# Side-chain changes in a minibinder against the 13 kDa ribonucleoprotein-associated protein

An isoleucine ends the chain of the eukaryotic 13 kDa ribonucleoprotein-associated protein, and several side chains of a 92-residue helical minibinder gathered around it. The structures described here, and every gain, loss or tie, were computed rather than measured.

Target sequence: MSAQPNPKAFPLANAQLTNQILDLIQQAQHYKQLKKGANEATKTLNRGICEFIVMTADVEPIEIVLHLPLLCEDKNVPYVFLPSKTALGRACGVSRPVIAASVTTNEARELNAQIQAVKNEIEKLLI

Starting binder: DEEREKKLREILEENKEFFEDVTDSNLVRQILDRYYRIKEYMENNGLSKEQAIKNFKKHIEVYEADKDPKRAKLAKKFIRKYKILLKILEKQ

Co-folded model of the target and the binder:
Amino acid sequence: MSAQPNPKAFPLANAQLTNQILDLIQQAQHYKQLKKGANEATKTLNRGICEFIVMTADVEPIEIVLHLPLLCEDKNVPYVFLPSKTALGRACGVSRPVIAASVTTNEARELNAQIQAVKNEIEKLLI
Amino acid sequence: DEEREKKLREILEENKEFFEDVTDSNLVRQILDRYYRIKEYMENNGLSKEQAIKNFKKHIEVYEADKDPKRAKLAKKFIRKYKILLKILEKQ
């Protein structure tokens, strides 16, 4: 039995990048640099405090997140789809699925190097 | 910063035929910034021209497949952006 990823969930992170992003999201939650949910992600993009956006390819219907790629394009913010909303929820520190999240800017800079490394990997998929 | 602006002007002049119908200066700037970034990735990170072309065609395919009228205006803008980026990249 195989599941095909939703073709609208582009770009899709491979397993290695997915694990790197989920690890960073756990740390971002700890440093309070994480907003969870499509509405909160939208707010961070409009406020200009968003470093990058993650969404999930298994959200149903996928259309509930499809404004985010376009807003990210308009704001020049990297974005990527991860395979599993359950895995993203766990990384966010909640017991429910999370379909989108925003890693936000922080002046403290503890995560800056790791955030930049992830942004570069996402940009390679978007370029 | 001045060196970057000089390079963006050079990219525009070398490729001006692809911008003849583009009146949105924000869109022109986005295209130039993206192409400059692509050149940096190709020089420093091993991004191939072929992979960039594949990614742009996929972006176009995804946005063309999205028929929601609420997103149509932005999707059309970015389809145009990626079509111009393809022309610039394929010229090289």

The binder's second and third helices surrounded that terminal Ile127, and the third also reached the target's Phe10. The fourth lay against a target helix bearing Leu66, His67, Leu70, Glu73 and Asp74. Each candidate was compared with the working design, the best one so far.

## Candidate 1: Phe19Leu

Predicted binding of Phe19Leu was on a par with the working design. Neither side chain made steady target contact from the first helix, which probably explained the tie, although the binder's His59 and Arg71 altered their contacts. Phe19 stayed.

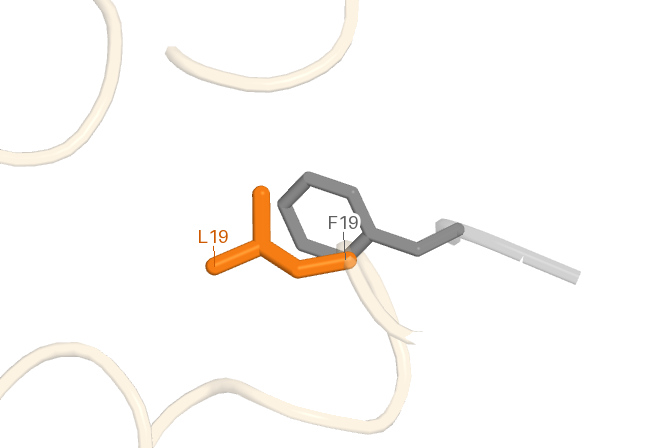
Phe19Leu, with the old side chain gray and the new one orange; target residues, blue in close-ups, are too distant to appear here. Here and below, any dashes link polar atoms that lie close in one sampled model; the description keeps to bonds found in a majority of the models.

## Candidate 2: Phe78Gln

In silico, Phe78Gln left affinity about the same. The fourth-helix ring had rested on the target's Leu70, Glu73 and Asp74, and glutamine dropped the Asp74 contact. The binder's Gln30 gained hydrogen bonds to that aspartate, possibly compensating. The change was not kept.

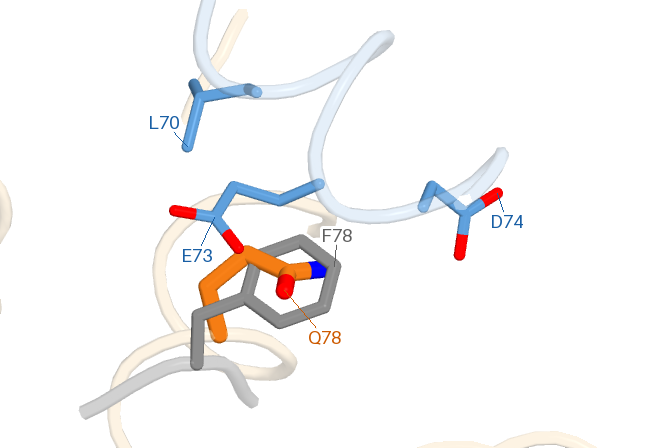
Phe78Gln beside the target's Leu70, Glu73 and Asp74.

## Candidate 3: Leu74Tyr

According to the structural model, Leu74Tyr decreased binding. Both side chains reached the target's Leu70 from the fourth helix, but the binder's Tyr41, His59 and Tyr63 each lost a hydrogen bond, despite some new contacts elsewhere. The bulkier ring may have shifted how the binder sat. Leucine stayed.

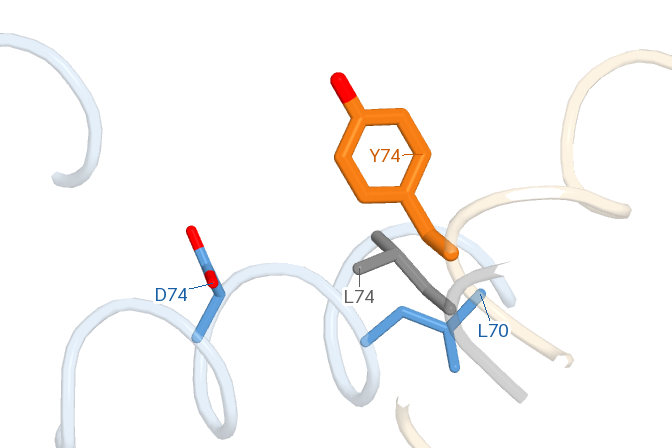
Leu74Tyr with the target's Leu70 and Asp74.

## Candidate 4: Arg71Glu

Set against the working design, Arg71Glu was predicted to bind less well and was dropped. The fourth-helix arginine had stretched across the target's Leu66, His67 and Leu70, whereas glutamate missed Leu66. Farther off, the binder's Arg37 and Tyr41 lost their bonds to the target's Glu123. Shorter reach or reversed charge could have been responsible.

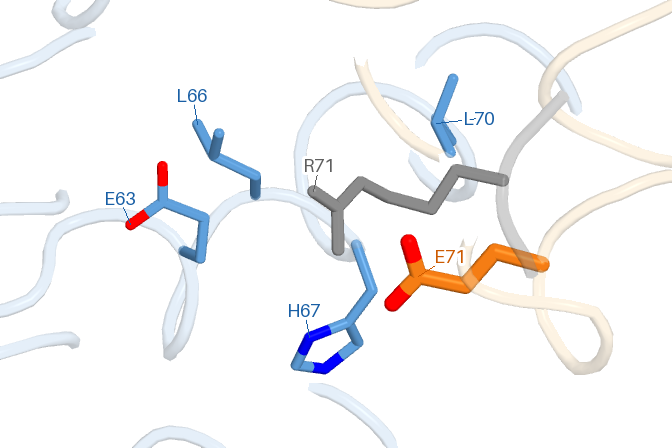
Arg71Glu near the target's Glu63, Leu66, His67 and Leu70.

## Candidate 5: Arg71Ile

The model indicated that Arg71Ile weakened the interface. Isoleucine also touched the target's His67 and Leu70 but missed Leu66, and hydrogen bonds elsewhere disappeared. Since a neutral replacement lost ground too, an added negative charge could not explain both results. Arginine's length, perhaps with its positive charge, seemed to matter, and it stayed.

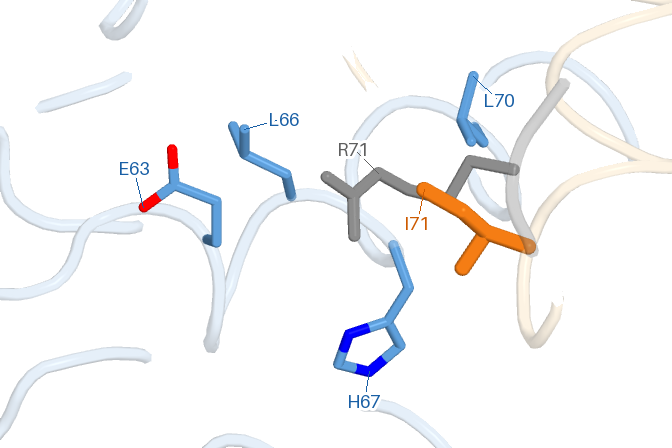
Arg71Ile near the target's Glu63, Leu66, His67 and Leu70.

## Candidate 6: Phe78Leu

Phe78Leu brought a loss in predicted binding and was discarded. Like glutamine, leucine kept the target's Leu70 and Glu73 and gave up Asp74, which Gln30 picked up. This time the binder's Tyr63 also lost its hydrogen bond to the target's Tyr79. Glutamine may suit the acidic surroundings better, but the contacts did not clearly explain the difference.

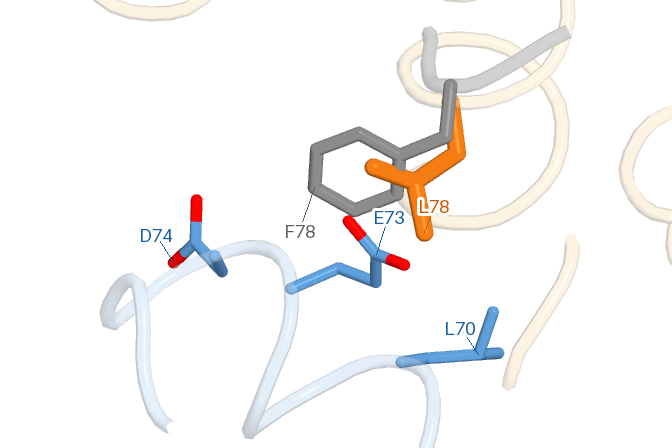
Phe78Leu beside the target's Leu70, Glu73 and Asp74.

## Candidate 7: Arg37Leu

Arg37Leu was not expected to alter affinity. This second-helix position traded a salt bridge with the target's Glu123 for packing against Ile127, while the binder's Tyr41 lost its hydrogen bond to Glu123. The nonpolar contact may have offset the polar losses. Arg37 remained.

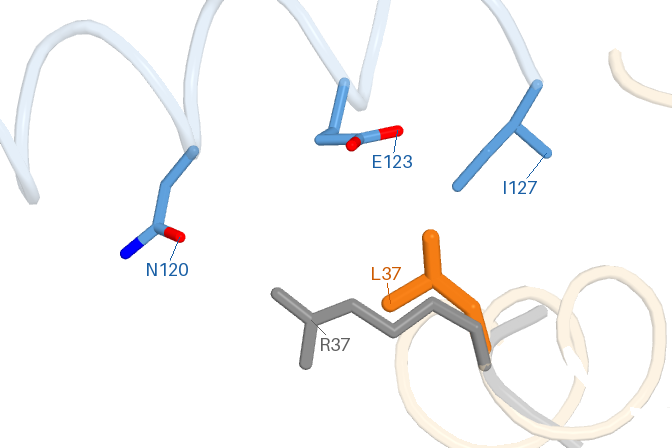
Arg37Leu with the target's Asn120, Glu123 and Ile127.

## Candidate 8: Tyr41Phe

In the structural model, Tyr41Phe left binding essentially unaffected. Removing the hydroxyl ended a hydrogen bond to the target's Glu123, but the second-helix ring lay against Glu123, Lys124 and Ile127. Packing therefore seemed to be its main contribution. Tyrosine was retained.

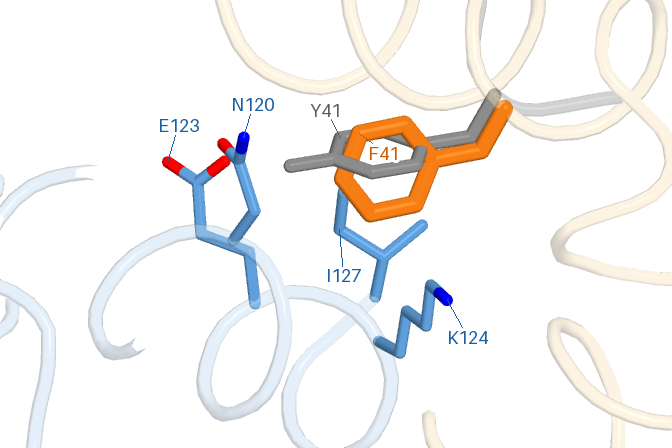
Tyr41Phe with the target's Asn120, Glu123, Lys124 and Ile127.

## Candidate 9: Ala52Val

Ala52Val was indistinguishable from the working design in predicted binding. The third-helix alanine had only grazed the target's Ile127, and valine made fuller contact. However, the binder's Asn55 stopped packing there and Tyr63 lost its bond to the target's Tyr79, perhaps cancelling any benefit. Alanine stayed.

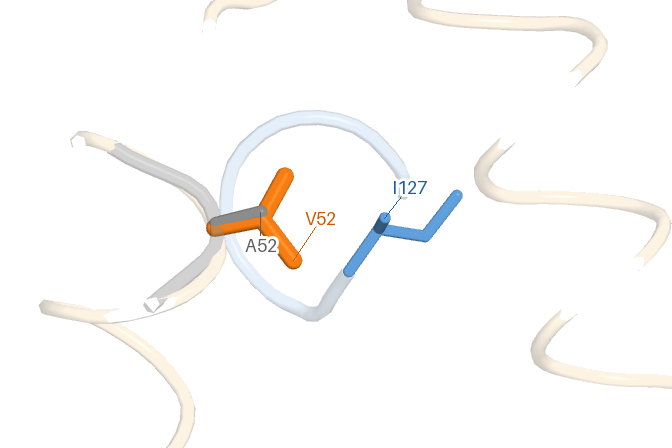
Ala52Val next to the target's Ile127.

## Candidate 10: Tyr63Phe

The model indicated that Tyr63Phe strengthened the interface. The third-helix tyrosine had packed against the target's Leu70 and hydrogen-bonded to Glu73 and Tyr79. Phenylalanine gave up those bonds and rested on Leu70 and Glu73. A hydroxyl at an interface must repay the cost of shedding water, and this one may not have done so. This candidate became the working design.

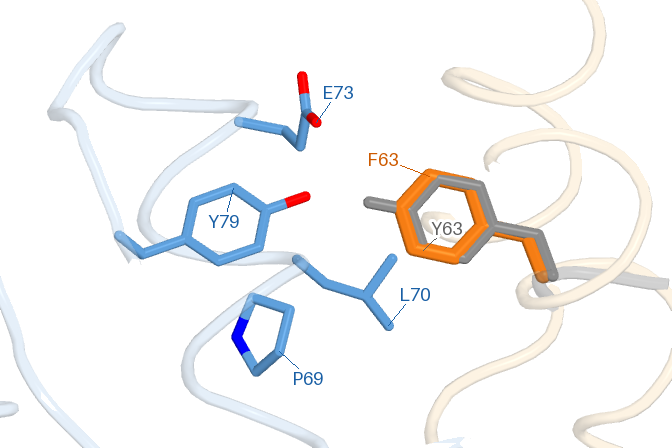
Tyr63Phe among the target's Pro69, Leu70, Glu73 and Tyr79.

## Candidate 11: Tyr41Phe

With Phe63 in place, Tyr41Phe gave parity in predicted binding. The hydrogen bond to the target's Glu123 again disappeared, while the ring kept its packing on Glu123, Lys124 and Ile127 and added Asn120. The hydroxyl appeared dispensable, but removing it brought no advantage, so Tyr41 stayed.

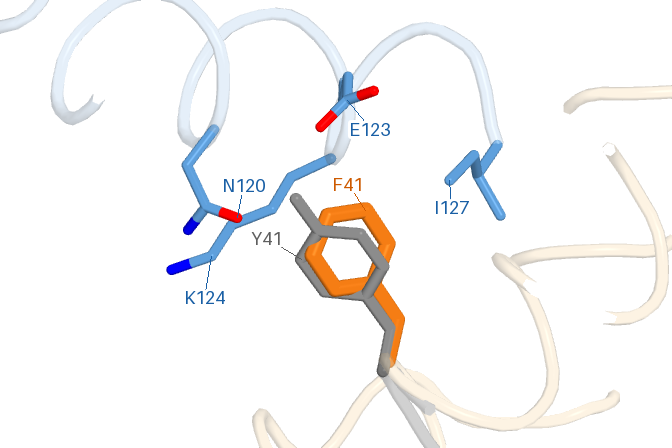
Tyr41Phe on the Phe63 background, with the target's Asn120, Glu123, Lys124 and Ile127.

## Candidate 12: Leu47Met

In silico, Leu47Met made no appreciable difference to affinity. From the loop between the second and third helices, both side chains touched the target's Ile127. Flexible methionine apparently supplied much the same nonpolar cover, and it was not adopted.

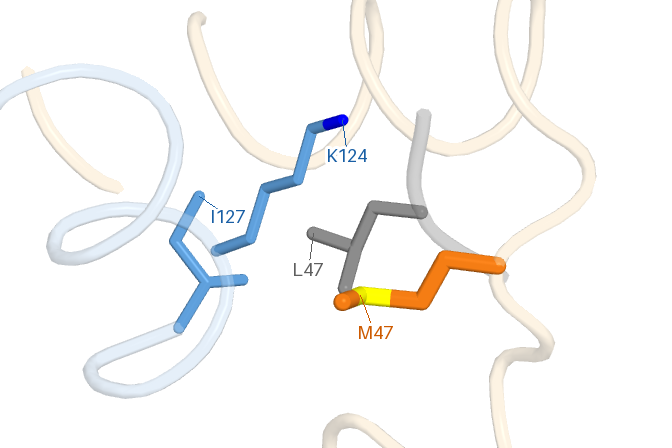
Leu47Met near the target's Lys124 and Ile127.

## Candidate 13: Ala52Val

According to the structural model, Ala52Val left binding unchanged on the Phe63 background. Valine again pressed against the target's Ile127, and the binder's Asn55 gained contact with the target's Phe10. No contact was lost this time, suggesting that Ile127 was already adequately covered. Ala52 remained.

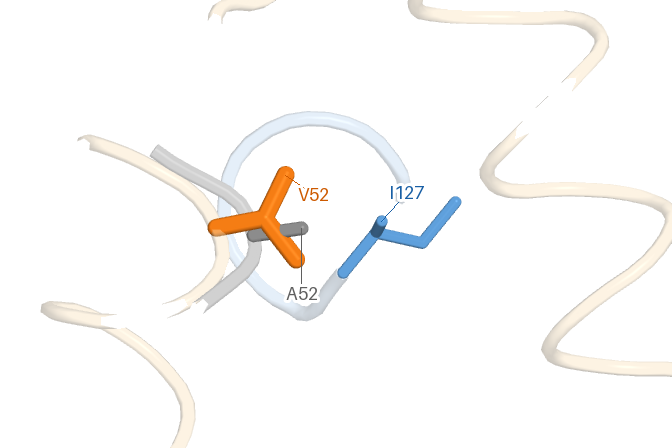
Ala52Val on the Phe63 background, beside the target's Ile127.

## Candidate 14: Gln30His

Compared with the working design, Gln30His was superior in predicted binding. The second-helix glutamine had only brushed the target's Glu73 and Asp74. Histidine packed against Asp74 and hydrogen-bonded to its backbone and to Asn76, while the binder's Ala75 gained contact with the target's Leu70. The rigid ring may have held its polar atoms in place better than glutamine could. His30 joined Phe63 in the working design.

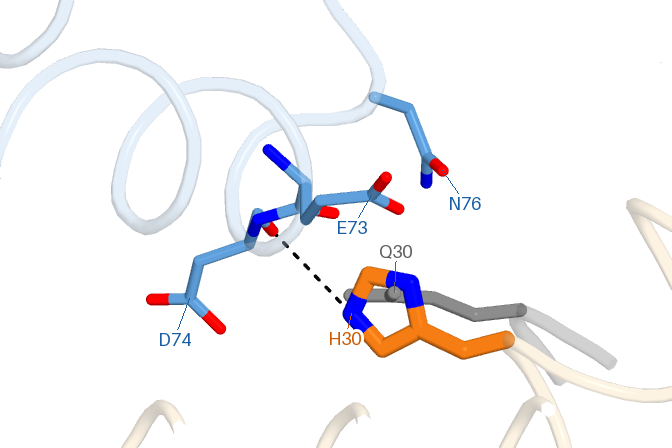
Gln30His with the target's Glu73, Asp74 and Asn76.

## Candidate 15: Phe78Gln

The model indicated that Phe78Gln left the interface about as strong as before. Phenylalanine now lay on the target's Glu73 and Asp74, whereas glutamine touched Leu70 and Glu73. The binder's His30 lost its hold on Asp74, and Lys81 gained a hydrogen bond to the Glu73 backbone. These exchanges apparently balanced, and Phe78 stayed.

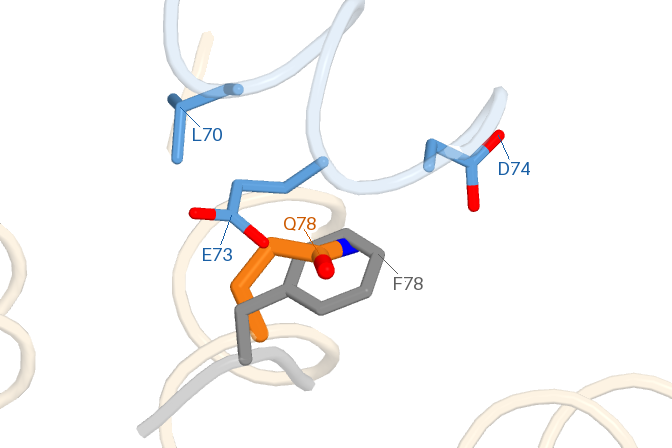
Phe78Gln on the His30/Phe63 background, with the target's Leu70, Glu73 and Asp74.

## Candidate 16: Asp66Glu

Asp66Glu produced a loss in predicted binding and was set aside. The aspartate, in the loop before the fourth helix, had skimmed the target's Leu66 and Leu70; glutamate grazed only Leu66. The binder's Phe78 took over from Ala75 against Leu70, and Arg37 gained a hydrogen bond to the target's Asn76. These shifts did not readily explain the loss, though the longer side chain might have disturbed the loop.

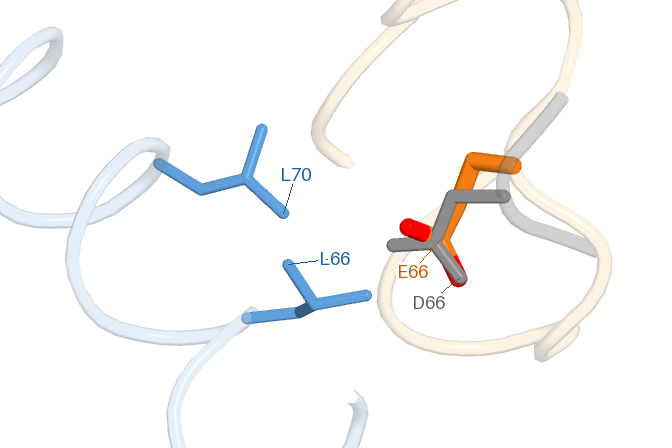
Asp66Glu near the target's Leu66 and Leu70.

## Candidate 17: Arg37Lys

Arg37Lys was expected to leave affinity where it stood. Lysine preserved the salt bridge with the target's Glu123 and also packed against that residue. Together with the earlier leucine result, this suggested a tolerant position. Arg37 was retained.

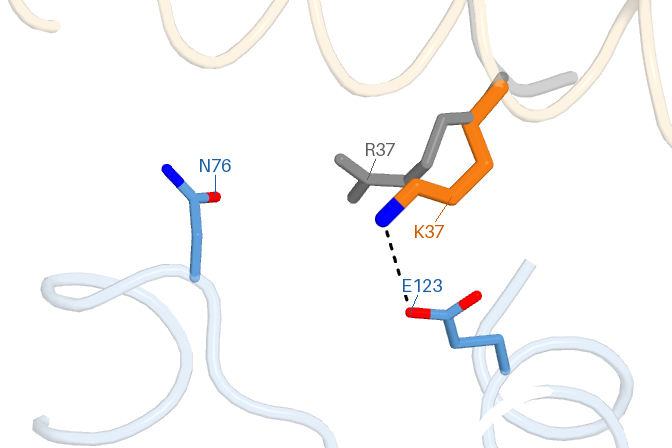
Arg37Lys with the target's Asn76 and Glu123.

## The final design

The best design overall was Gln30His/Tyr63Phe. It was predicted to bind better than the starting binder, and its interface was modelled with confidence.

Final binder: DEEREKKLREILEENKEFFEDVTDSNLVRHILDRYYRIKEYMENNGLSKEQAIKNFKKHIEVFEADKDPKRAKLAKKFIRKYKILLKILEKQ

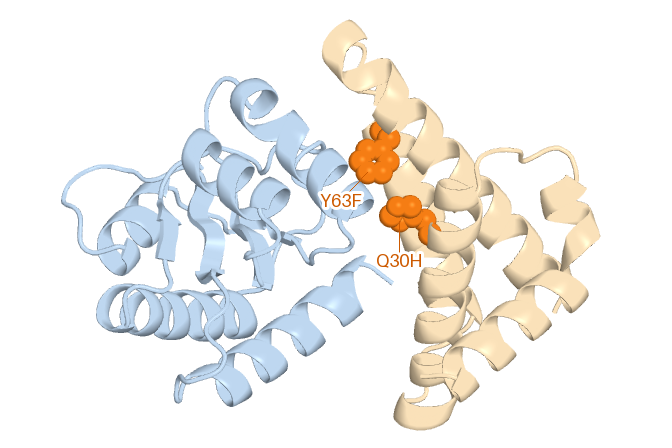
The final complex, with the target pale blue, the binder pale orange and the changed side chains, His30 and Phe63, as orange spheres.

## What the target wants from a binder

Along the target helix from Leu66 to Asp74, the predictions favored well-fitted packing: phenylalanine at binder position 63, leucine at 74, and a long arginine at 71 reaching Leu66. Where that helix gave way to a loop, they favored histidine at 30, bonding to the target's Asp74 backbone and Asn76. The binder's Arg34, Lys81 and Tyr82 met the target's Glu73, and Lys77 paired with Asp74. These polar partners suited the acidic patch, although none was varied.

The target's Ile127 was enclosed by the binder's Ile38, Tyr41, Leu47, Asn55 and Phe56, while Lys58 and His59 covered the target's Phe10. Changes around Ile127 made little predicted difference: binder position 41 accepted either aromatic tested, 47 leucine or methionine, 52 alanine or valine, and 37 arginine, lysine or leucine.

The predictions argued against tyrosine at binder position 74, glutamate or isoleucine at 71, glutamate at 66, and leucine at 78, where phenylalanine or glutamine served. They also argued against judging a change by hydrogen bonds alone, since the plain ring at 63 was favored over one that made them.